Researcher: The target is a DUF465 domain-containing protein from Pseudomonadota: MHVEHHSLSNDFPEKQAQLLKLSQEDPTFARKAENYEALSQRIRSLEDGADSATLESLKQEHRVLKEDIARDLKRAAGGSCCGGCCG

The starting nanobody, numbered sequentially rather than by an antibody scheme, is: QVQLVESGGGLVQPGGSLRLSCAASGFTSRIYPMAWFRQAPGKEREGVSWLNIVEGTTTYVDSVKDRFTISRHNANNTVYLQMNMLKPEDTAIYYCAARDSLRDATGAEEYDYWGQGTQVTVSS

In silico complex, binder last:
Amino acid sequence: MHVEHHSLSNDFPEKQAQLLKLSQEDPTFARKAENYEALSQRIRSLEDGADSATLESLKQEHRVLKEDIARDLKRAAGGSCCGGCCG
Amino acid sequence: QVQLVESGGGLVQPGGSLRLSCAASGFTSRIYPMAWFRQAPGKEREGVSWLNIVEGTTTYVDSVKDRFTISRHNANNTVYLQMNMLKPEDTAIYYCAARDSLRDATGAEEYDYWGQGTQVTVSS
Repeated sequence: MHVEHHSLSNDFPEKQAQLLKLSQEDPTFARKAENYEALSQRIRSLEDGADSATLESLKQEHRVLKEDIARDLKRAAGGSCCGGCCG
Repeated sequence: QVQLVESGGGLVQPGGSLRLSCAASGFTSRIYPMAWFRQAPGKEREGVSWLNIVEGTTTYVDSVKDRFTISRHNANNTVYLQMNMLKPEDTAIYYCAARDSLRDATGAEEYDYWGQGTQVTVSS
């Protein structure tokens, strides 16, 4: 079984290492990643005939969460220092 | 800015019915799982009913099954608890709660936002 429902991997293909690291080390990020996948699955299931107000609300939440996750990934990547050379 | 506001509590006779409402506002996510908890005087707070609209699931504690029904209006993020065949032991303050995670959870410690509660009294 693959991690086929990892929508974050598709949306941030160049940040795989940060995705894995934060998901293991940061419980808050892991929660965001889980929510992103749940939202992605629900949006797909609703596209065929769901309440359009609900779908729009879910899409807005998906975008907000994606931007929040992008900020976390950028912080994790940009804040790195090599050992002993930050100083 | 996040608020949960309960309403619909009151005094009712045994066997009667009441419908509680929980209006949610100020959430950045309008799809958070929501639940009802209750606490009677001198007792521990207990979960009553849980609703997760992302997964489309509902759950009830055994003592209220077949008597209580949880429901939600998606457009306004309002959750209801229809309580039928009420008994004196249902007397409690009823709290609406919500959590940031879209996963199901049953324990009160898993819930991040709480209303102030609404009193339900079942007395003859």

The structures and binding effects here are model predictions, so experiments might show something different.

State whether S29→T is favourable or unfavourable for binding.

Modeller: Favourable, by prediction. In the binder's CDR1, S29 only grazes the target's E61, whereas threonine rests against target V64. Its extra methyl group plausibly suits that nonpolar patch of helix, although binder V54 loses contact with target A38. This mutant becomes the working design.

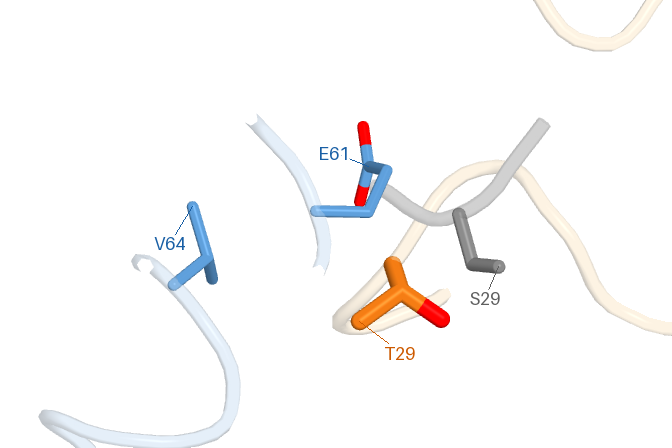
S29→T near target E61 and V64, with the old side chain gray, the new one orange and target residues blue. Only one of the repeated predictions is pictured each time, with dashes for its possible hydrogen bonds; only those that persist from model to model count as bonds in the text.

Researcher: Does G56→S/S101→P make this nanobody a better binder?

Modeller: No, it is predicted to be a much worse one, with no reliable placement on the target. G56 in CDR2 lies at the edge of target R42, while S101 in CDR3 hydrogen-bonds to target R31. Proline would remove that hydroxyl and constrain the loop, but either edit could be responsible. Both are dropped.

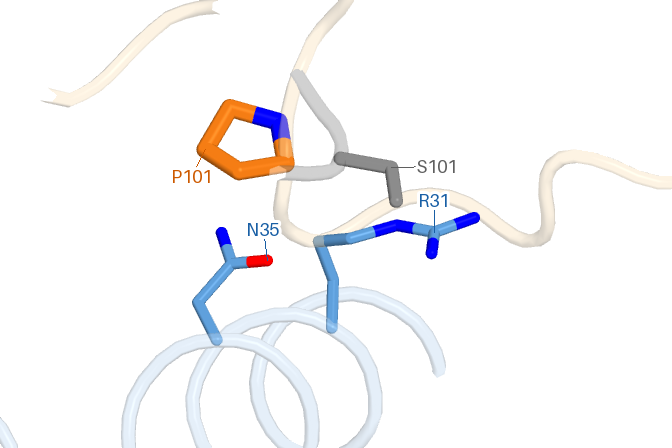
S101→P near target R31 and N35, with the mutant laid onto the earlier pose.

Researcher: What's Y32→E/D100→L likely to do to binding?

Modeller: Likely enhance it, according to the model. Y32 in CDR1 brushes target N35, and glutamate there finds no steady partner. In CDR3, L100 does what aspartate did, leaning on target R31 and hydrogen-bonding to N35 through the backbone. These contacts don't explain the gain or show which edit supplies it. Both enter the working design.

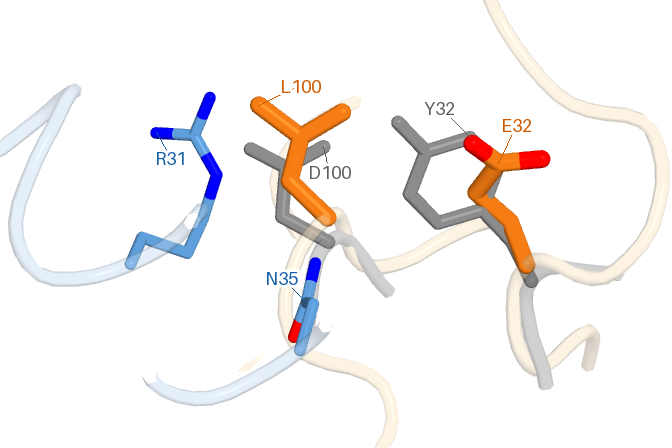
D100→L and Y32→E, with target R31 and N35.

Researcher: Would S101→G help or hurt the interaction with the target?

Modeller: Hurt it badly, the prediction says, leaving no dependable pose. Serine here makes only glancing contact with target R31 and N35, so its value may lie in shaping CDR3, which glycine would make more flexible. S101 stays.

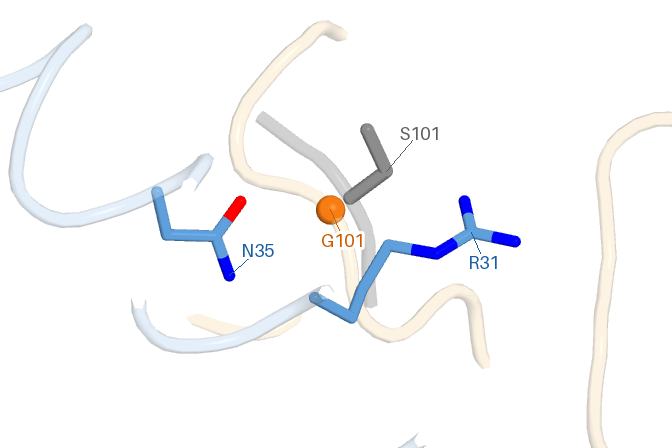
S101→G near target R31 and N35.

Researcher: Does G56→H/S101→D confer improved recognition of the target?

Modeller: No, predicted recognition worsens. Histidine makes fuller contact with target R42 than glycine does, but aspartate replaces a neutral serine with a negative charge close to target E34. Repulsion is a reasonable suspect, though the edits aren't separated. Neither is kept.

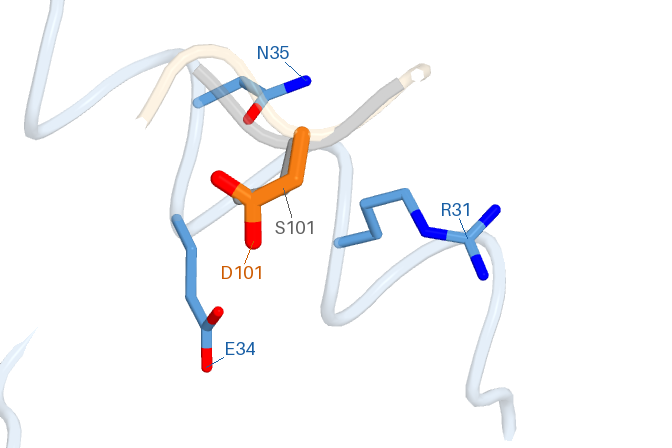
S101→D with target R31, E34 and N35.

Researcher: I need a binder at least as good as the working design. Does R30→E/L100→Q/L102→T clear that bar?

Modeller: No, it is predicted to fall far short, and its position on the target is uncertain. R30 in CDR1 forms a salt bridge and a backbone hydrogen bond with target E61, so glutamate would turn attraction into repulsion. The CDR3 leucines, which lie against target R31 and N35 and make backbone hydrogen bonds to N35, also turn polar. Any of these edits could contribute, and all are discarded.

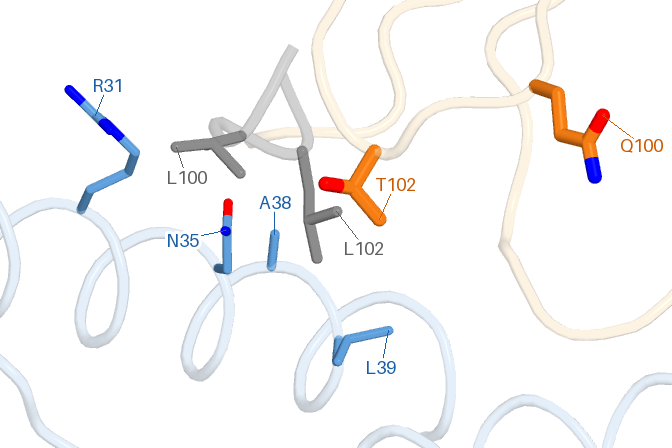
L102→T and L100→Q near target R31, N35, A38 and L39.

Researcher: State whether I53→E/L100→D/L102→F is favourable or unfavourable for binding.

Modeller: Strongly favourable, as modelled. In CDR2, I53 only skims target R42 and L58, while E53 makes a backbone hydrogen bond to R42. F102 keeps leucine's contacts with target N35 and reaches L39 too, a natural partner for an aromatic ring. The restored D100 keeps the backbone bond to N35 but leaves target R31.

Elsewhere, binder S101 settles against target R31, binder I31 meets target L58, and framework N74 hydrogen-bonds to target S57, while binder V54 loses its packing against R42. No edit can take sole credit, and all three join the working design.

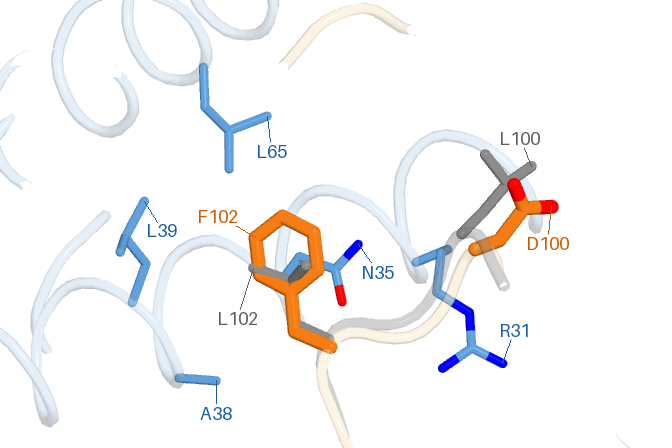
L102→F and L100→D with target R31, N35, A38, L39 and L65.

Researcher: Does R30→T/F102→P give a better binder?

Modeller: No, a far worse one by prediction, without a trustworthy pose. Threonine would shorten the side chain lying along target E61 and remove its charge. Proline would take away the ring that meets target N35 and L39, and, lacking a backbone NH, might disturb the hydrogen bond to N35. The working design stands.

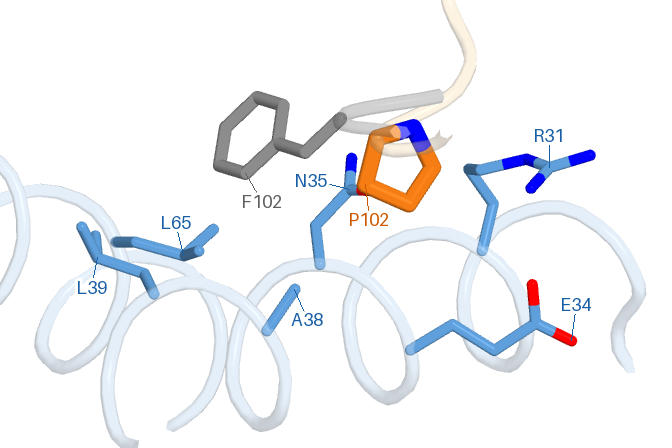
F102→P near target N35, A38 and L39, with the mutant laid onto the earlier pose.

Researcher: What's T29→I/S101→N likely to do to binding?

Modeller: Likely diminish it sharply, on this prediction. Isoleucine sits against target E61, V64 and L65, which threonine now only brushes, and asparagine keeps serine's contact with target R31. However, binder F102 loses target L39. The larger side chains may nudge the loops out of their fit, so neither edit is retained.

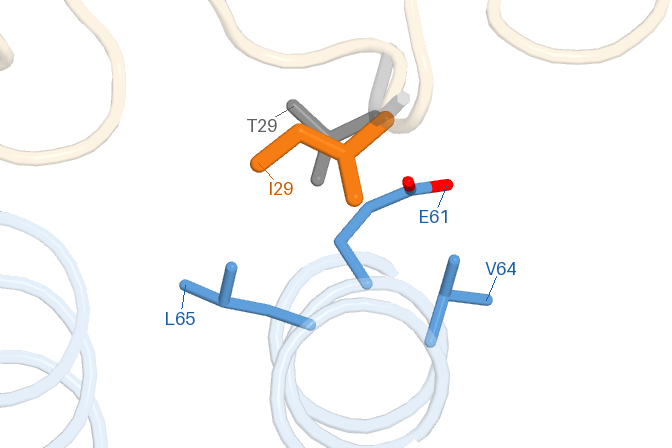
T29→I with target E61, V64 and L65.

Researcher: Would I31→V/G56→S/D100→P help or hurt the interaction?

Modeller: Hurt it greatly in the model, and the nanobody docks differently. I31 in CDR1 nestles among target L39, L58 and E61, but valine holds no steady contact, and neither does S56. P100 ends up against target V64 and L65, without aspartate's backbone bond to N35. With the whole pose changed, blame is hard to assign, and the mutant is set aside.

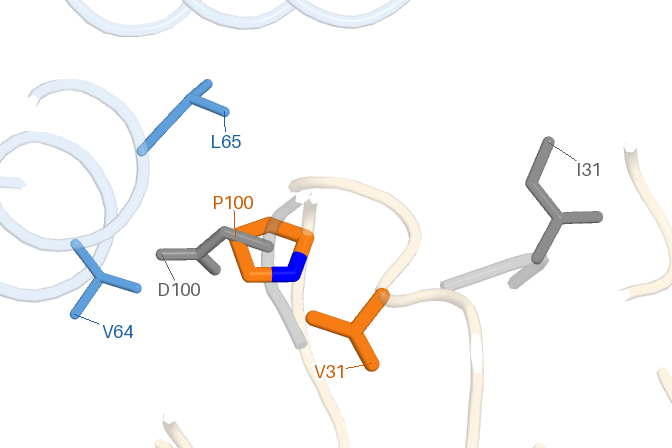
D100→P and I31→V with target V64 and L65, the old binder laid onto the new pose.

Researcher: Does I31→N/E55→Q/F102→P improve recognition of the target?

Modeller: No, computed recognition is much worse, and no convincing arrangement emerges. E55 in CDR2 has no steady target contact to lose. The other edits remove hydrophobic side chains that both meet target L39, which seems the likelier cause. None is carried forward.

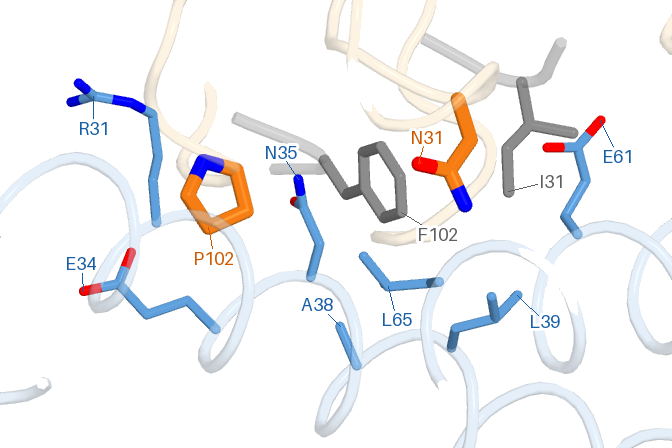
F102→P and I31→N near target N35, L39 and E61.

Researcher: I need to at least match the working design. Does E53→I/F102→L/D104→P manage that?

Modeller: No, the prediction puts it well below. Isoleucine loses the backbone bond to target R42, and leucine holds target N35 but misses L39. Position 104 in CDR3 has no steady partner either way. The binder's contacts from I31 to L58, V54 to A38 and N74 to S57 also vanish, and new ones with target R42 and R31 apparently don't compensate. Undoing the earlier edits at 53 and 102 may loosen the wider interface, so they stay.

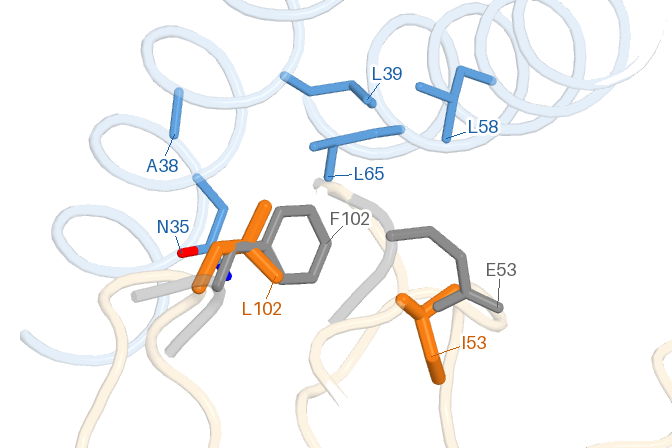
F102→L and E53→I with target N35, A38, L39, L58 and L65.

Researcher: State whether E53→M is favourable or unfavourable for binding.

Modeller: Very unfavourable, by prediction. Yet methionine keeps the backbone bond to target R42 and adds packing against A38, L39 and R42, while binder D100 gains target R31. The contacts don't account for the loss. Glutamate's negative charge may complement R42, though no salt bridge appears. This lone edit shows that position 53 matters, and E53 remains.

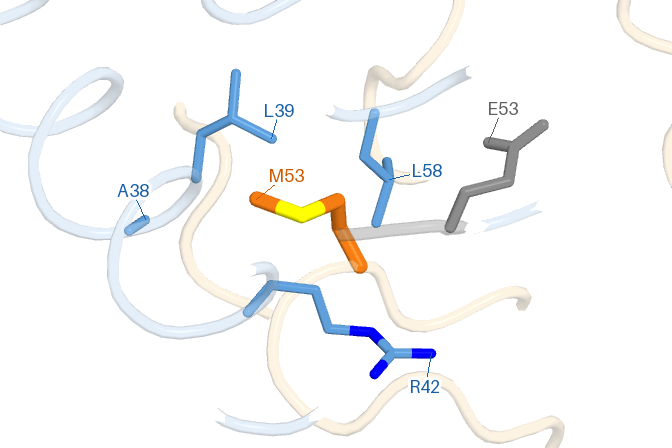
E53→M with target A38, L39, R42 and L58.

Researcher: Does E53→Q/G56→V/F102→L make it a better binder?

Modeller: No, a much worse one is predicted. Glutamine loses the bond to target R42 and merely grazes L58, while leucine again misses target L39. Binder V56 and V54 now lean on R42, but binder I31 leaves target L58 and V54 leaves A38. Glutamine resembles glutamate without the charge, so this fits a role for charge, though the other edits cloud the comparison. Nothing is kept.

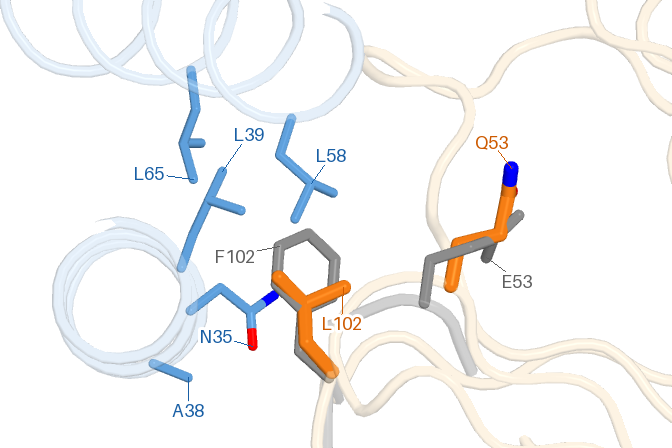
F102→L and E53→Q with target N35, A38, L39, L58 and L65.

Researcher: What's T28→I/I31→H/D100→N likely to do to binding?

Modeller: Likely diminish it a great deal, the model suggests. T28 in CDR1 rests on target D68, which isoleucine hardly reaches. Histidine hydrogen-bonds to target S57 and E61 and keeps L58, but gives up L39, and binder N74 loses its bond to S57. N100 keeps the backbone bond to target N35 and adds R31. The new polar contacts may be a poor trade for isoleucine's hydrophobic fit at 31. The working design is unchanged.

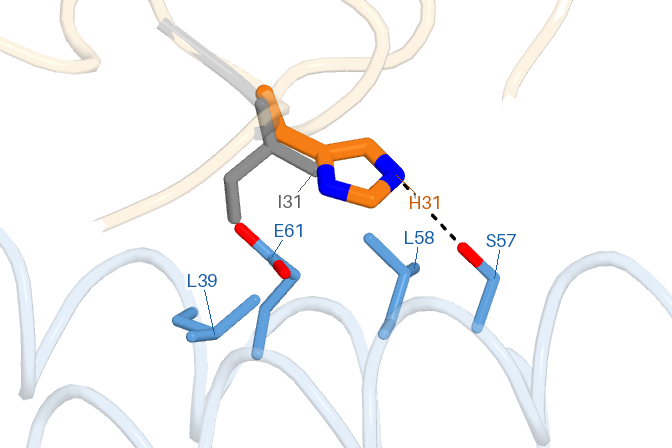
I31→H with target L39, S57, L58 and E61.

Researcher: Would T28→M/F102→Q help or hurt the interaction?

Modeller: Hurt it severely, by prediction, and the nanobody can't be placed with confidence. Methionine would remove a small polar neighbour of target D68, and glutamine would offer target L39 a polar amide in place of a ring. Either could matter, and both are left out.

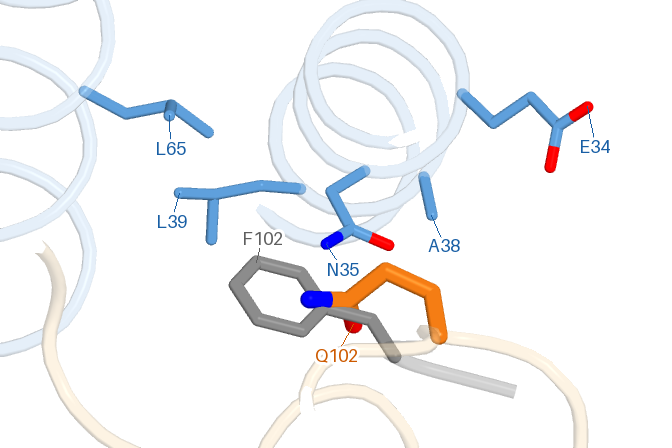
F102→Q near target N35, A38 and L39, with the mutant laid onto the earlier pose.

Researcher: Does V54→L/G56→I confer improved recognition?

Modeller: No, modelled recognition drops steeply. Leucine keeps valine's contacts with target A38 and L39 and its backbone bond to R42, and adds packing against R42. I56 only skims target R42 and T54. Meanwhile binder E53 loses its own bond to R42, suggesting that the added bulk displaces CDR2. V54 and G56 stay.

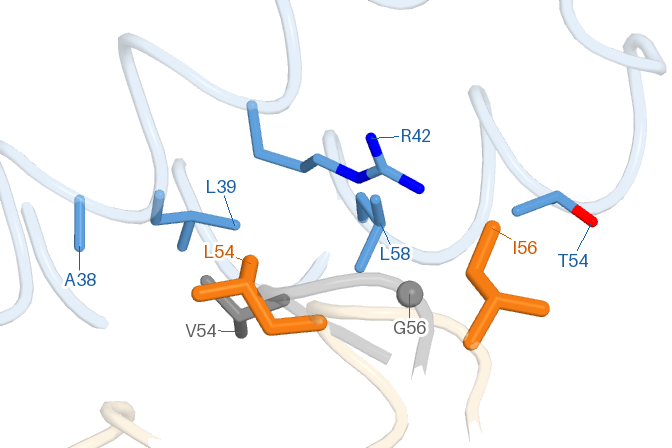
V54→L and G56→I with target A38, L39, R42, T54 and L58.

Researcher: I need something no worse than the working design. Does T28→I/I31→N/D100→Q qualify?

Modeller: No, it is expected to fall far short. I28 again has little contact with target D68. N31 makes a backbone hydrogen bond to target E61 but abandons L39 and L58. Q100 keeps the backbone bond to target N35 and gains a hydrogen bond to R31. Losing the leucine contacts plausibly outweighs these additions, though no edit is isolated. The mutant is dropped.

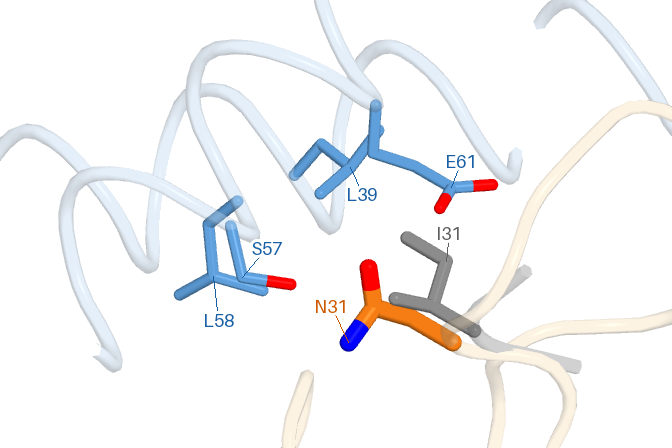
I31→N with target L39, S57, L58 and E61.

Researcher: Which design comes out best, and what does this target want from a binder?

Modeller: The best carries S29→T/Y32→E/I53→E/L102→F, with position 100 back at aspartate. It is predicted to bind far better than the start, with a confidently modelled interface.

Its sequence is: QVQLVESGGGLVQPGGSLRLSCAASGFTTRIEPMAWFRQAPGKEREGVSWLNEVEGTTTYVDSVKDRFTISRHNANNTVYLQMNMLKPEDTAIYYCAARDSFRDATGAEEYDYWGQGTQVTVSS

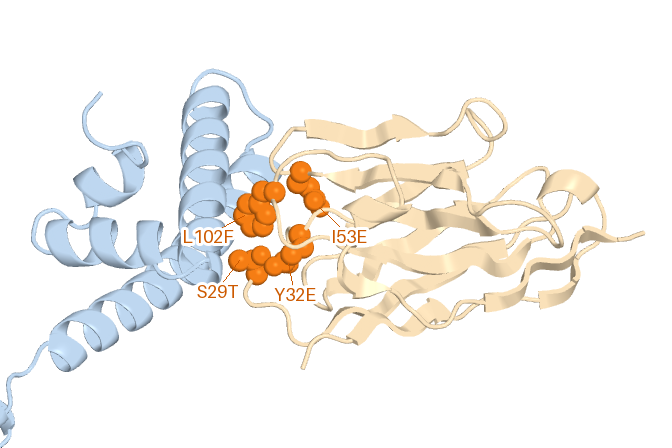
The final complex, with the target pale blue, the binder pale orange and side chains that differ from the start as orange spheres.

The predictions favour hydrophobic side chains against the target's helical leucines, with binder I31 meeting L39 and L58, and F102 meeting L39. Around these, they favour polar contacts: binder R30 at target E61, framework N74 at target S57, and backbone hydrogen bonds from binder E53 and V54 to target R42 and from D100 and F102 to target N35. Position 100 tolerates aspartate or leucine, whereas 53 appears to prefer glutamate. Compact side chains suit the rest, with threonine at binder 28 and 29, valine at 54, glycine at 56 and serine at 101.

The predictions disfavour glycine at binder 101 and methionine at 53. Less certainly, since these edits come in combinations, they disfavour prolines in CDR3, polar replacements at 31 or 102, extra bulk in CDR2, and acidic side chains facing target E34 or E61. Added contacts alone are a poor guide, as several mutants gain them and are still predicted to bind much worse.